# A helical minibinder on the acidic and nonpolar face of an Olsenella DUF5055 protein

## The target surface and the starting interface

The target is a DUF5055 domain-containing protein from Olsenella. The binder, a 79-residue helical minibinder, covers a surface built from helices and the loops beside them. Nonpolar side chains form much of this surface, and acidic residues lie around them, with an occasional lysine. Every effect on binding described here comes from a structure prediction model; none has been measured in a laboratory.

Target sequence: MAEKKKQDEYKPIDELDGIDRVVIECDGKEHVARFTRDSVRKMERGGFKPTMIADFLDGSLTGLEDLVSKFILPAFQLDEPGMRFDEAVELFSAIEDKDELLKALMTLYLRPAKAIMENPTTTGRAKFRLV

Starting binder sequence: HRRRRKMTLLDLFSKFLDLKSEAKRGGDVDELEEELNKAMARLEDDTSDEEALARGRRLRDFFLSFFSRLRRRLARRRQ

Predicted structure:
């Protein structure tokens, strides 16, 4: 019994079942951040890769600005297409739980690709061989 | 003989964020740093992709710098 509780503490990044967006309240206004398959595709066709997040976190101003412009801002622009970079910086700066926000957004970002690679109901229905 | 899901670079990053959050909430910094190094070792076991490993090590060093600053802050509060 105690080992099952301990095992629950080591969840992978995709443990947000049933949650499809983040809602942030700032100064009496709500902001929604989320991703869809189409928004992720557009970001990646523009050159973004999720491993770039590791490159952005180097302690530099430009790294943080790239984190916001290339990852955070697109998440808000899905529901607020007019949001500007400076507004996204201010919103990100105002959030107390930045680490939890980043974890949630990374989880949401990865869902479309994970569905392709790790769908247990369809994986294995086709075989290939090398000739 | 159950096989755990392989750790990815983003799994490592998520774990590092959790450890940082626990340290902010007053968790034992030495124990959390040990957990951080264990997670990096697990990534090293789970992948041979040298670019992912290099990124993981930069993330590790970034988060270790946070723990070092936190230790200094806690030491000043006791003085």

In the starting model, helix 1 of the binder lays Leu9, Leu10, Phe13 and Leu17 along the target, reaching Pro50, Thr51, Ile53, Leu57, Met106 and Leu110. Binder Asp18 pairs with target Lys103, while binder Lys20 and Lys24 face target Asp99. From helix 3, binder Arg55 and Arg58 pair with target Asp55, and Leu59 and Phe62 cover the area around target Leu57. This design is the first incumbent.

## Helix 1 and helix 3 around target Ile53 and Leu57

The first mutant carries isoleucine in place of Phe13, whose ring lies against target Ile53, Leu57 and Met106. Computed for this swap: tighter binding to the target. The mutant becomes the incumbent. Ile13 keeps Ile53 and Met106 and adds Ala54, while binder Arg55 gains a hydrogen bond to target Thr51. A likely reason is that a smaller nonpolar side chain suits this site better than a bulky ring.

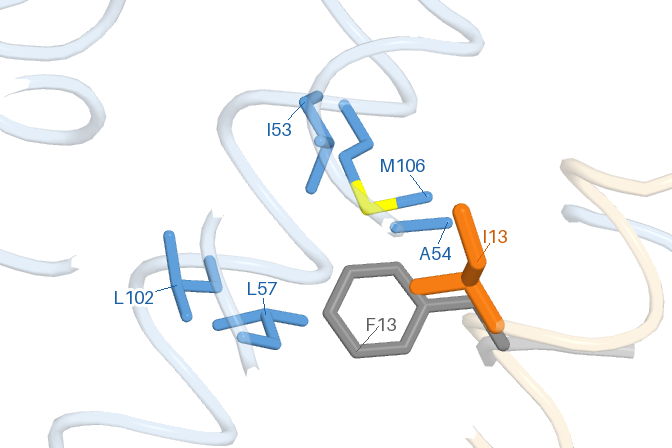
Isoleucine (orange) in place of Phe13 (gray), with target residues Ile53, Ala54, Leu57, Leu102 and Met106 in blue. Throughout, dashed lines are the polar contacts of just the one model drawn; the text follows the consensus of the predictions, so the two can differ.

The next swap is tyrosine in place of Arg55, on helix 3. Arg55 hydrogen-bonds to target Thr51 and forms a salt bridge with target Asp55. The tyrosine variant is predicted to lose a great deal of affinity for the target, and the incumbent stays. The model gives no trustworthy placement for Tyr55, so its contacts cannot be read. Tyrosine lacks the positive charge that faces Asp55, which probably contributes to the loss.

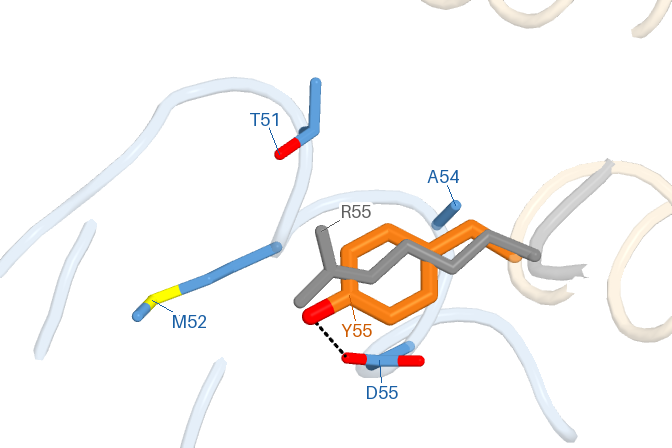
Tyrosine in place of Arg55, with target residues Thr51, Met52, Ala54 and Asp55.

One turn further along helix 3, valine is tested in place of Leu59, which rests against target Leu57. The complex formed by the target and this mutant is predicted to be about as tight as the incumbent's, so the swap is not carried forward. Val59 touches target Ala54 instead of Leu57. Binder Ser21 gains a hydrogen bond to target Glu100, and Ile13 loses its contact with Ile53. Valine is shorter but still nonpolar, which may be why little changes.

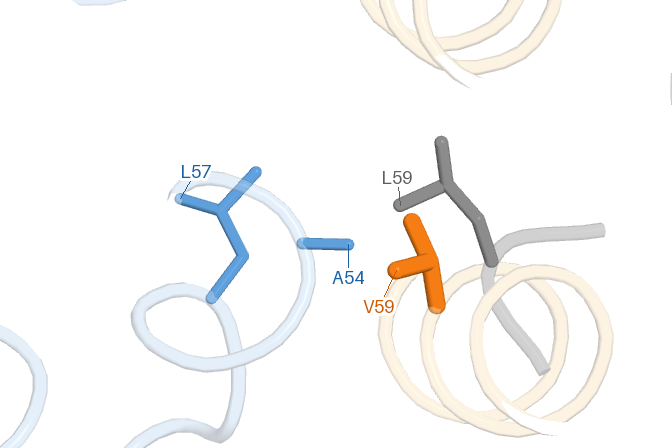
Valine in place of Leu59, with target residues Ala54 and Leu57.

## The middle of helix 1

Two swaps come together in the next mutant: tyrosine in place of Leu17 and phenylalanine in place of Leu59. Leu17 touches target Asp99 and Lys103, and Leu59 touches target Leu57. Within the binding region, this pair is predicted to disfavor binding strongly, and the incumbent stays. Neither new side chain has a reliable modelled position. Two aromatic rings add considerable bulk, a plausible cause, but the result cannot be assigned to either swap.

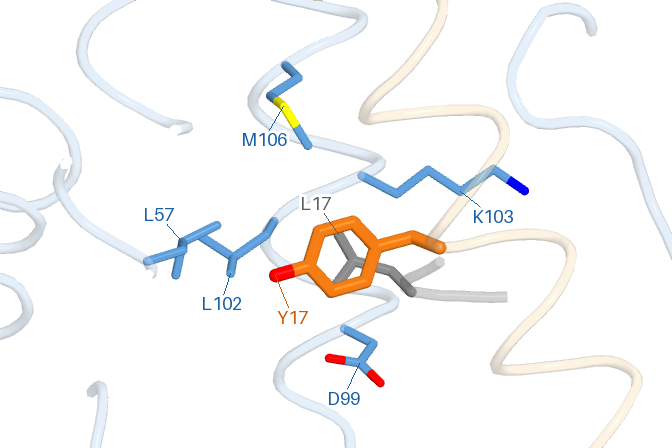
Tyrosine in place of Leu17, with target residues Leu57, Asp99, Leu102, Lys103 and Met106.

Position 17 is then changed alone, with glutamine in place of the leucine that lies against target Asp99 and Lys103. The glutamine variant is a drop: it is predicted to bind the target far worse, and Leu17 is retained. Again the model offers no dependable pose. Glutamine is polar where leucine is nonpolar, so the loss of a greasy side chain is the likeliest explanation.

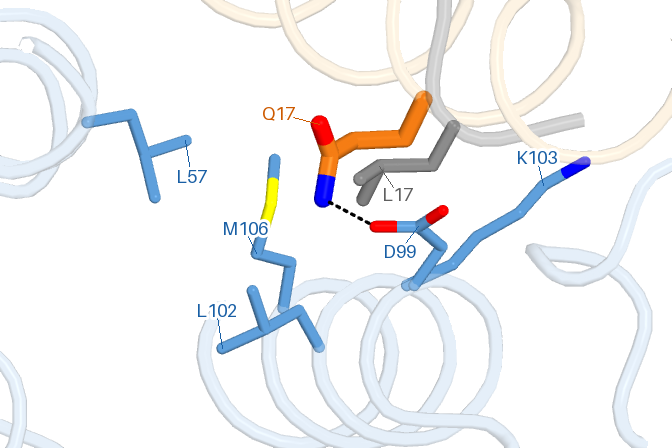
Glutamine in place of Leu17, with target residues Leu57, Asp99, Leu102, Lys103 and Met106.

Tryptophan in place of Asp11 comes next. The side chain of Asp11 hydrogen-bonds to the backbone of target Ile13. The predicted binding outcome, with the incumbent as the point of comparison, is a wash, and Asp11 stays. Trp11 finds no lasting partner on the target, and the binder shifts in its pose. Binder Arg25 gains a salt bridge with target Glu100, while binder Leu17 loses Lys103 and binder Ser14 loses target Ile13. These gains and losses may roughly cancel.

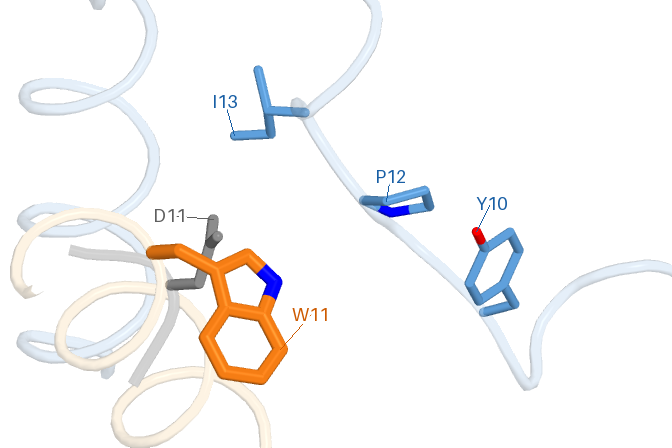
Tryptophan in place of Asp11, with target residues Tyr10, Pro12 and Ile13.

## Helix 1 between target Pro50 and Met106

The next mutant has threonine in place of Leu10, which sits against target Pro50 and Leu110. Computed for this swap: tighter binding to the target. Threonine is carried forward. Thr10 keeps Pro50, exchanges Leu110 for Thr51, and is accompanied by new contacts from binder Ser21 and Arg25 to target Glu100. The smaller side chain may fit more easily here, though the distant changes could also matter.

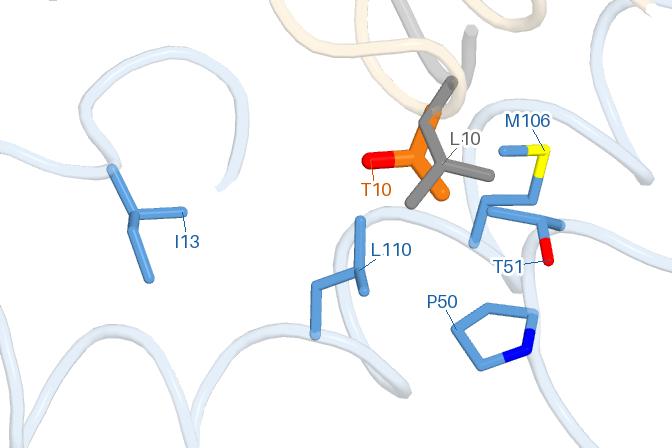
Threonine in place of Leu10, with target residues Ile13, Pro50, Thr51, Met106 and Leu110.

A double mutant follows, with glutamine in place of Thr10 and phenylalanine in place of Ile13. Thr10 touches target Pro50 and Thr51; Ile13 touches Ile53, Ala54 and Met106. This variant is predicted to lose much of its affinity for the target, so neither swap is kept. No contacts can be read with confidence for either residue. Both new side chains are larger, which may strain the fit, but their separate shares are unknown.

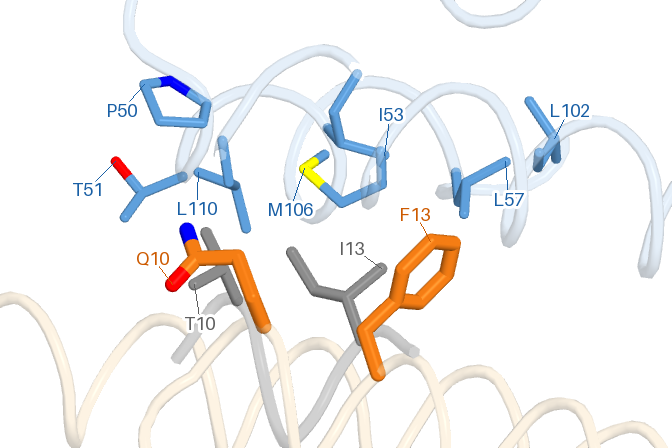
Glutamine in place of Thr10 and phenylalanine in place of Ile13, with target residues Pro50, Thr51, Ile53, Leu57, Leu102, Met106 and Leu110.

Methionine in place of Ser14 is next. Ser14 makes only slight contact with target Lys103 and Met106. The complex with the methionine mutant is predicted to be tighter than the incumbent's, and the swap is carried forward. Met14 lies against Lys103, Met106 and Thr107. The pose shifts, with Thr10 now meeting Leu110 rather than Pro50 and Thr51. A longer, nonpolar side chain probably covers surface that serine leaves open.

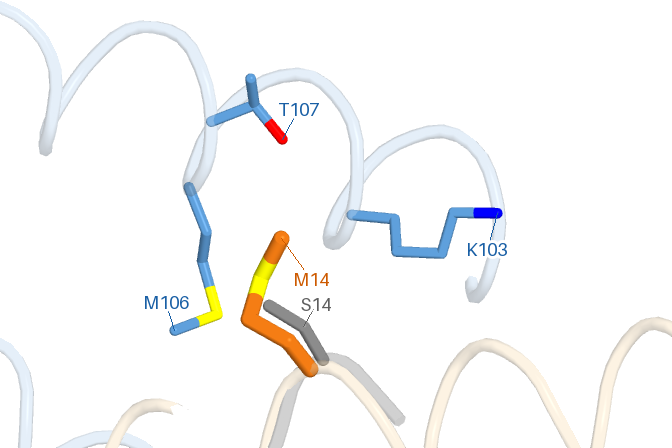
Methionine in place of Ser14, with target residues Lys103, Met106 and Thr107.

## The acidic patch and the nonpolar face beside it

Arginine in place of Lys24 keeps a positive charge where lysine forms a salt bridge with target Asp99. This swap is predicted to have a neutral influence on binding, and Lys24 remains. Arg24 pairs with both Asp97 and Asp99, yet binder Ile13 loses target Ile53. The preserved charge fits the unchanged result; why the extra pairing brings no benefit is unclear.

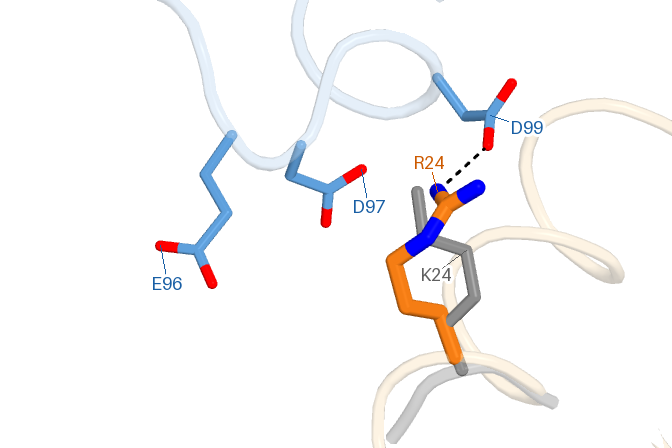
Arginine in place of Lys24, with target residues Glu96, Asp97 and Asp99.

Threonine in place of Ile13 returns to the nonpolar face, where the isoleucine touches target Thr51, Ile53, Ala54 and Met106. The threonine variant is predicted to bring no gain and no loss, and Ile13 stays. Thr13 retains only Met106, and binder Met14 loses Lys103. The contacts do not explain why binding holds up; threonine's modest size may help it to be tolerated.

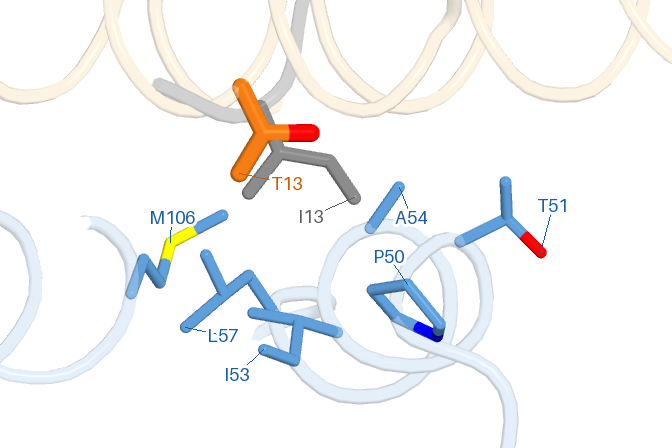
Threonine in place of Ile13, with target residues Pro50, Thr51, Ile53, Ala54, Leu57 and Met106.

Leucine in place of Lys24 removes the charge that pairs with target Asp99. The predicted binding outcome, measured against the incumbent, is a loss, and lysine stays. Leu24 has little contact with Asp99. Binder Met7 and Asp11 gain target Tyr10, but Arg55 loses its hydrogen bond to Thr51. An uncharged side chain cannot replace the salt bridge, which likely accounts for at least part of the decline.

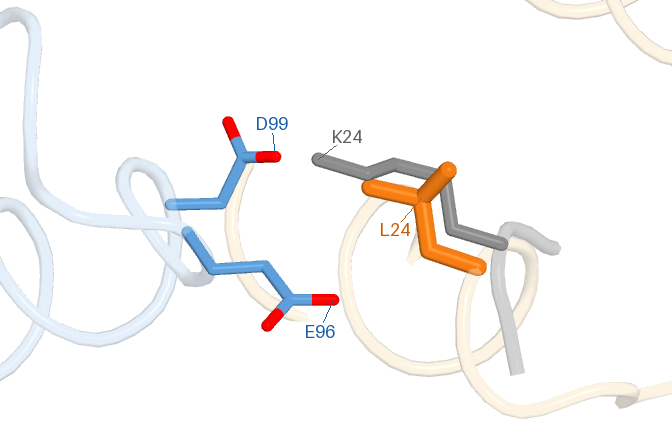
Leucine in place of Lys24, with target residues Glu96 and Asp99.

The next mutant places tryptophan in place of Leu9, which lies against target Thr51 and Ala54. Computed for this swap: far weaker binding to the target. Leu9 is retained. The modelled position of Trp9 is too uncertain to interpret. Tryptophan is also nonpolar but much larger, so crowding is a reasonable suspicion.

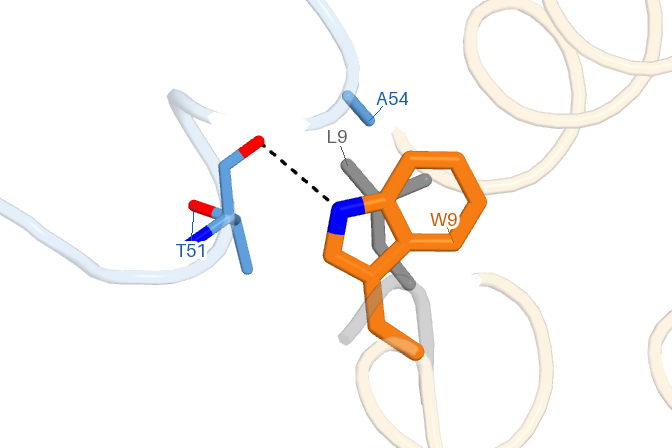
Tryptophan in place of Leu9, with target residues Thr51 and Ala54.

## The N-terminal loop and the two ends of the helix 1 contact

In the loop before helix 1, phenylalanine is tried in place of Arg2, which touches target Lys11. This variant is predicted to keep the affinity of the incumbent, and Arg2 stays. Phe2 holds no stable contact with the target, which suggests that this position carries little of the binding.

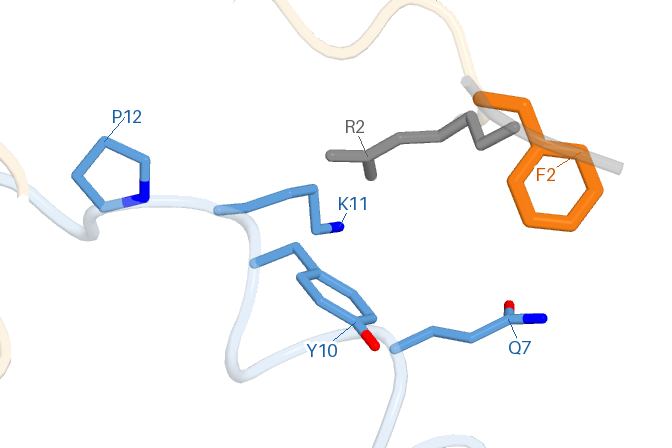
Phenylalanine in place of Arg2, with target residues Gln7, Tyr10, Lys11 and Pro12.

Another double mutant combines valine in place of Thr10 with arginine in place of Lys20. Thr10 touches target Leu110; Lys20 forms a salt bridge with target Asp99. The complex is predicted to be tighter than the incumbent's, and both swaps are carried forward. Val10 reaches Pro50, Thr51 and Leu110, while Arg20 keeps the pairing with Asp99. Valine's nonpolar character suits its broader contact, but the gain belongs to the pair, since neither swap is tested alone.

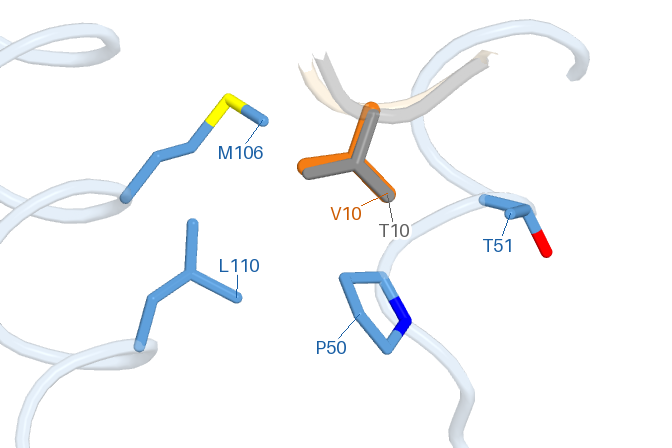
Valine in place of Thr10, with target residues Pro50, Thr51, Met106 and Leu110.

Glycine in place of Arg3 is then combined with lysine in place of Arg25. Arg3 has no steady target contact, whereas Arg25 forms a salt bridge with target Glu100. Together the swaps are predicted to have a neutral influence on binding, and neither is kept. Gly3 also touches nothing, and Lys25 pairs with Asp97 and Glu100. Retaining the positive charge at position 25 plausibly preserves the interaction.

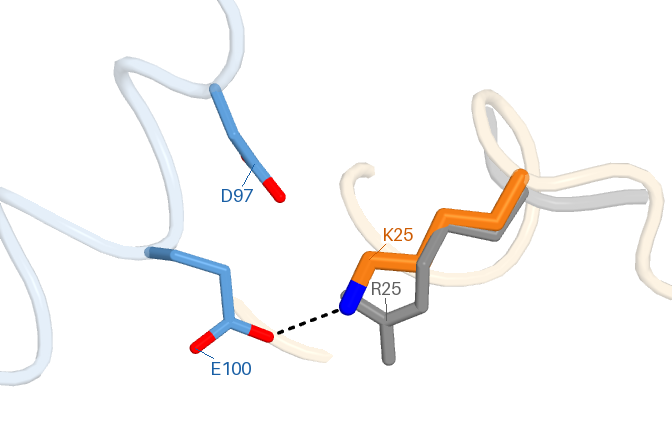
Lysine in place of Arg25, with target residues Asp97 and Glu100.

Glycine in place of Arg3 is also examined alone, again replacing a residue without a steady partner on the target. The glycine variant is predicted to be neither better nor worse, and Arg3 stays. Gly3 makes no contact, although nearby binder Arg5 loses its salt bridge with target Glu118. The unchanged result suggests that this loop pairing adds little.

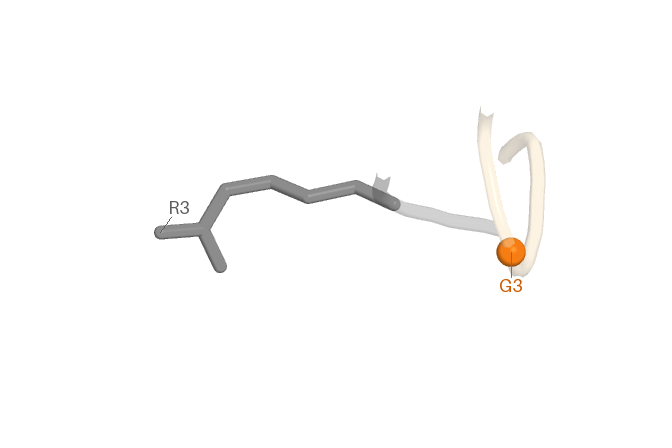
Glycine in place of Arg3, with the old binder laid onto the new pose and no target residue close enough to be drawn.

## The resulting design

The best design overall is the mutant with Val10 and Arg20, which also carries Ile13 and Met14. It is predicted to bind far better than the starting design, and its modelled interface is confident.

Final binder sequence: HRRRRKMTLVDLIMKFLDLRSEAKRGGDVDELEEELNKAMARLEDDTSDEEALARGRRLRDFFLSFFSRLRRRLARRRQ

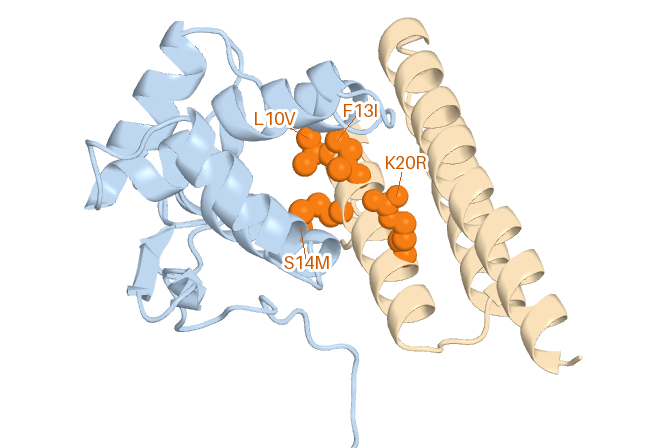
The whole final complex, with the target in pale blue, the binder in pale orange and the side chains that differ from the start as orange spheres.

## What this target wants from a binder

The predictions favor a helix 1 with a nonpolar face of fitted size. Leu9 and Leu17 serve well against Thr51, Ala54 and the Asp99–Lys103 stretch; tryptophan at 9 and glutamine at 17 are both predicted to be very costly. Position 13 favors isoleucine over phenylalanine but tolerates threonine, so moderate size seems to matter more there than greasiness alone. Position 10 favors threonine over leucine, and valine may be better still, though it arrived with Arg20. Position 14 rewards methionine, which reaches Met106 and Thr107.

Around this face, the target's acids call for positive charge. Position 24 accepts lysine or arginine opposite Asp99 but not leucine without a penalty. Position 25 appears to accept either basic residue near Glu100. On helix 3, Arg55 opposite Asp55 should not become tyrosine, while position 59 accepts leucine or valine.

The choices to avoid are oversized side chains at position 9, polar replacement of Leu17, and loss of charge at positions 24 and 55. Aromatic swaps at 17 and 59 failed only as a pair, as did glutamine at 10 with phenylalanine at 13, so those warnings are less specific. Positions 2, 3 and 11 look permissive, and changes there offer little predicted benefit.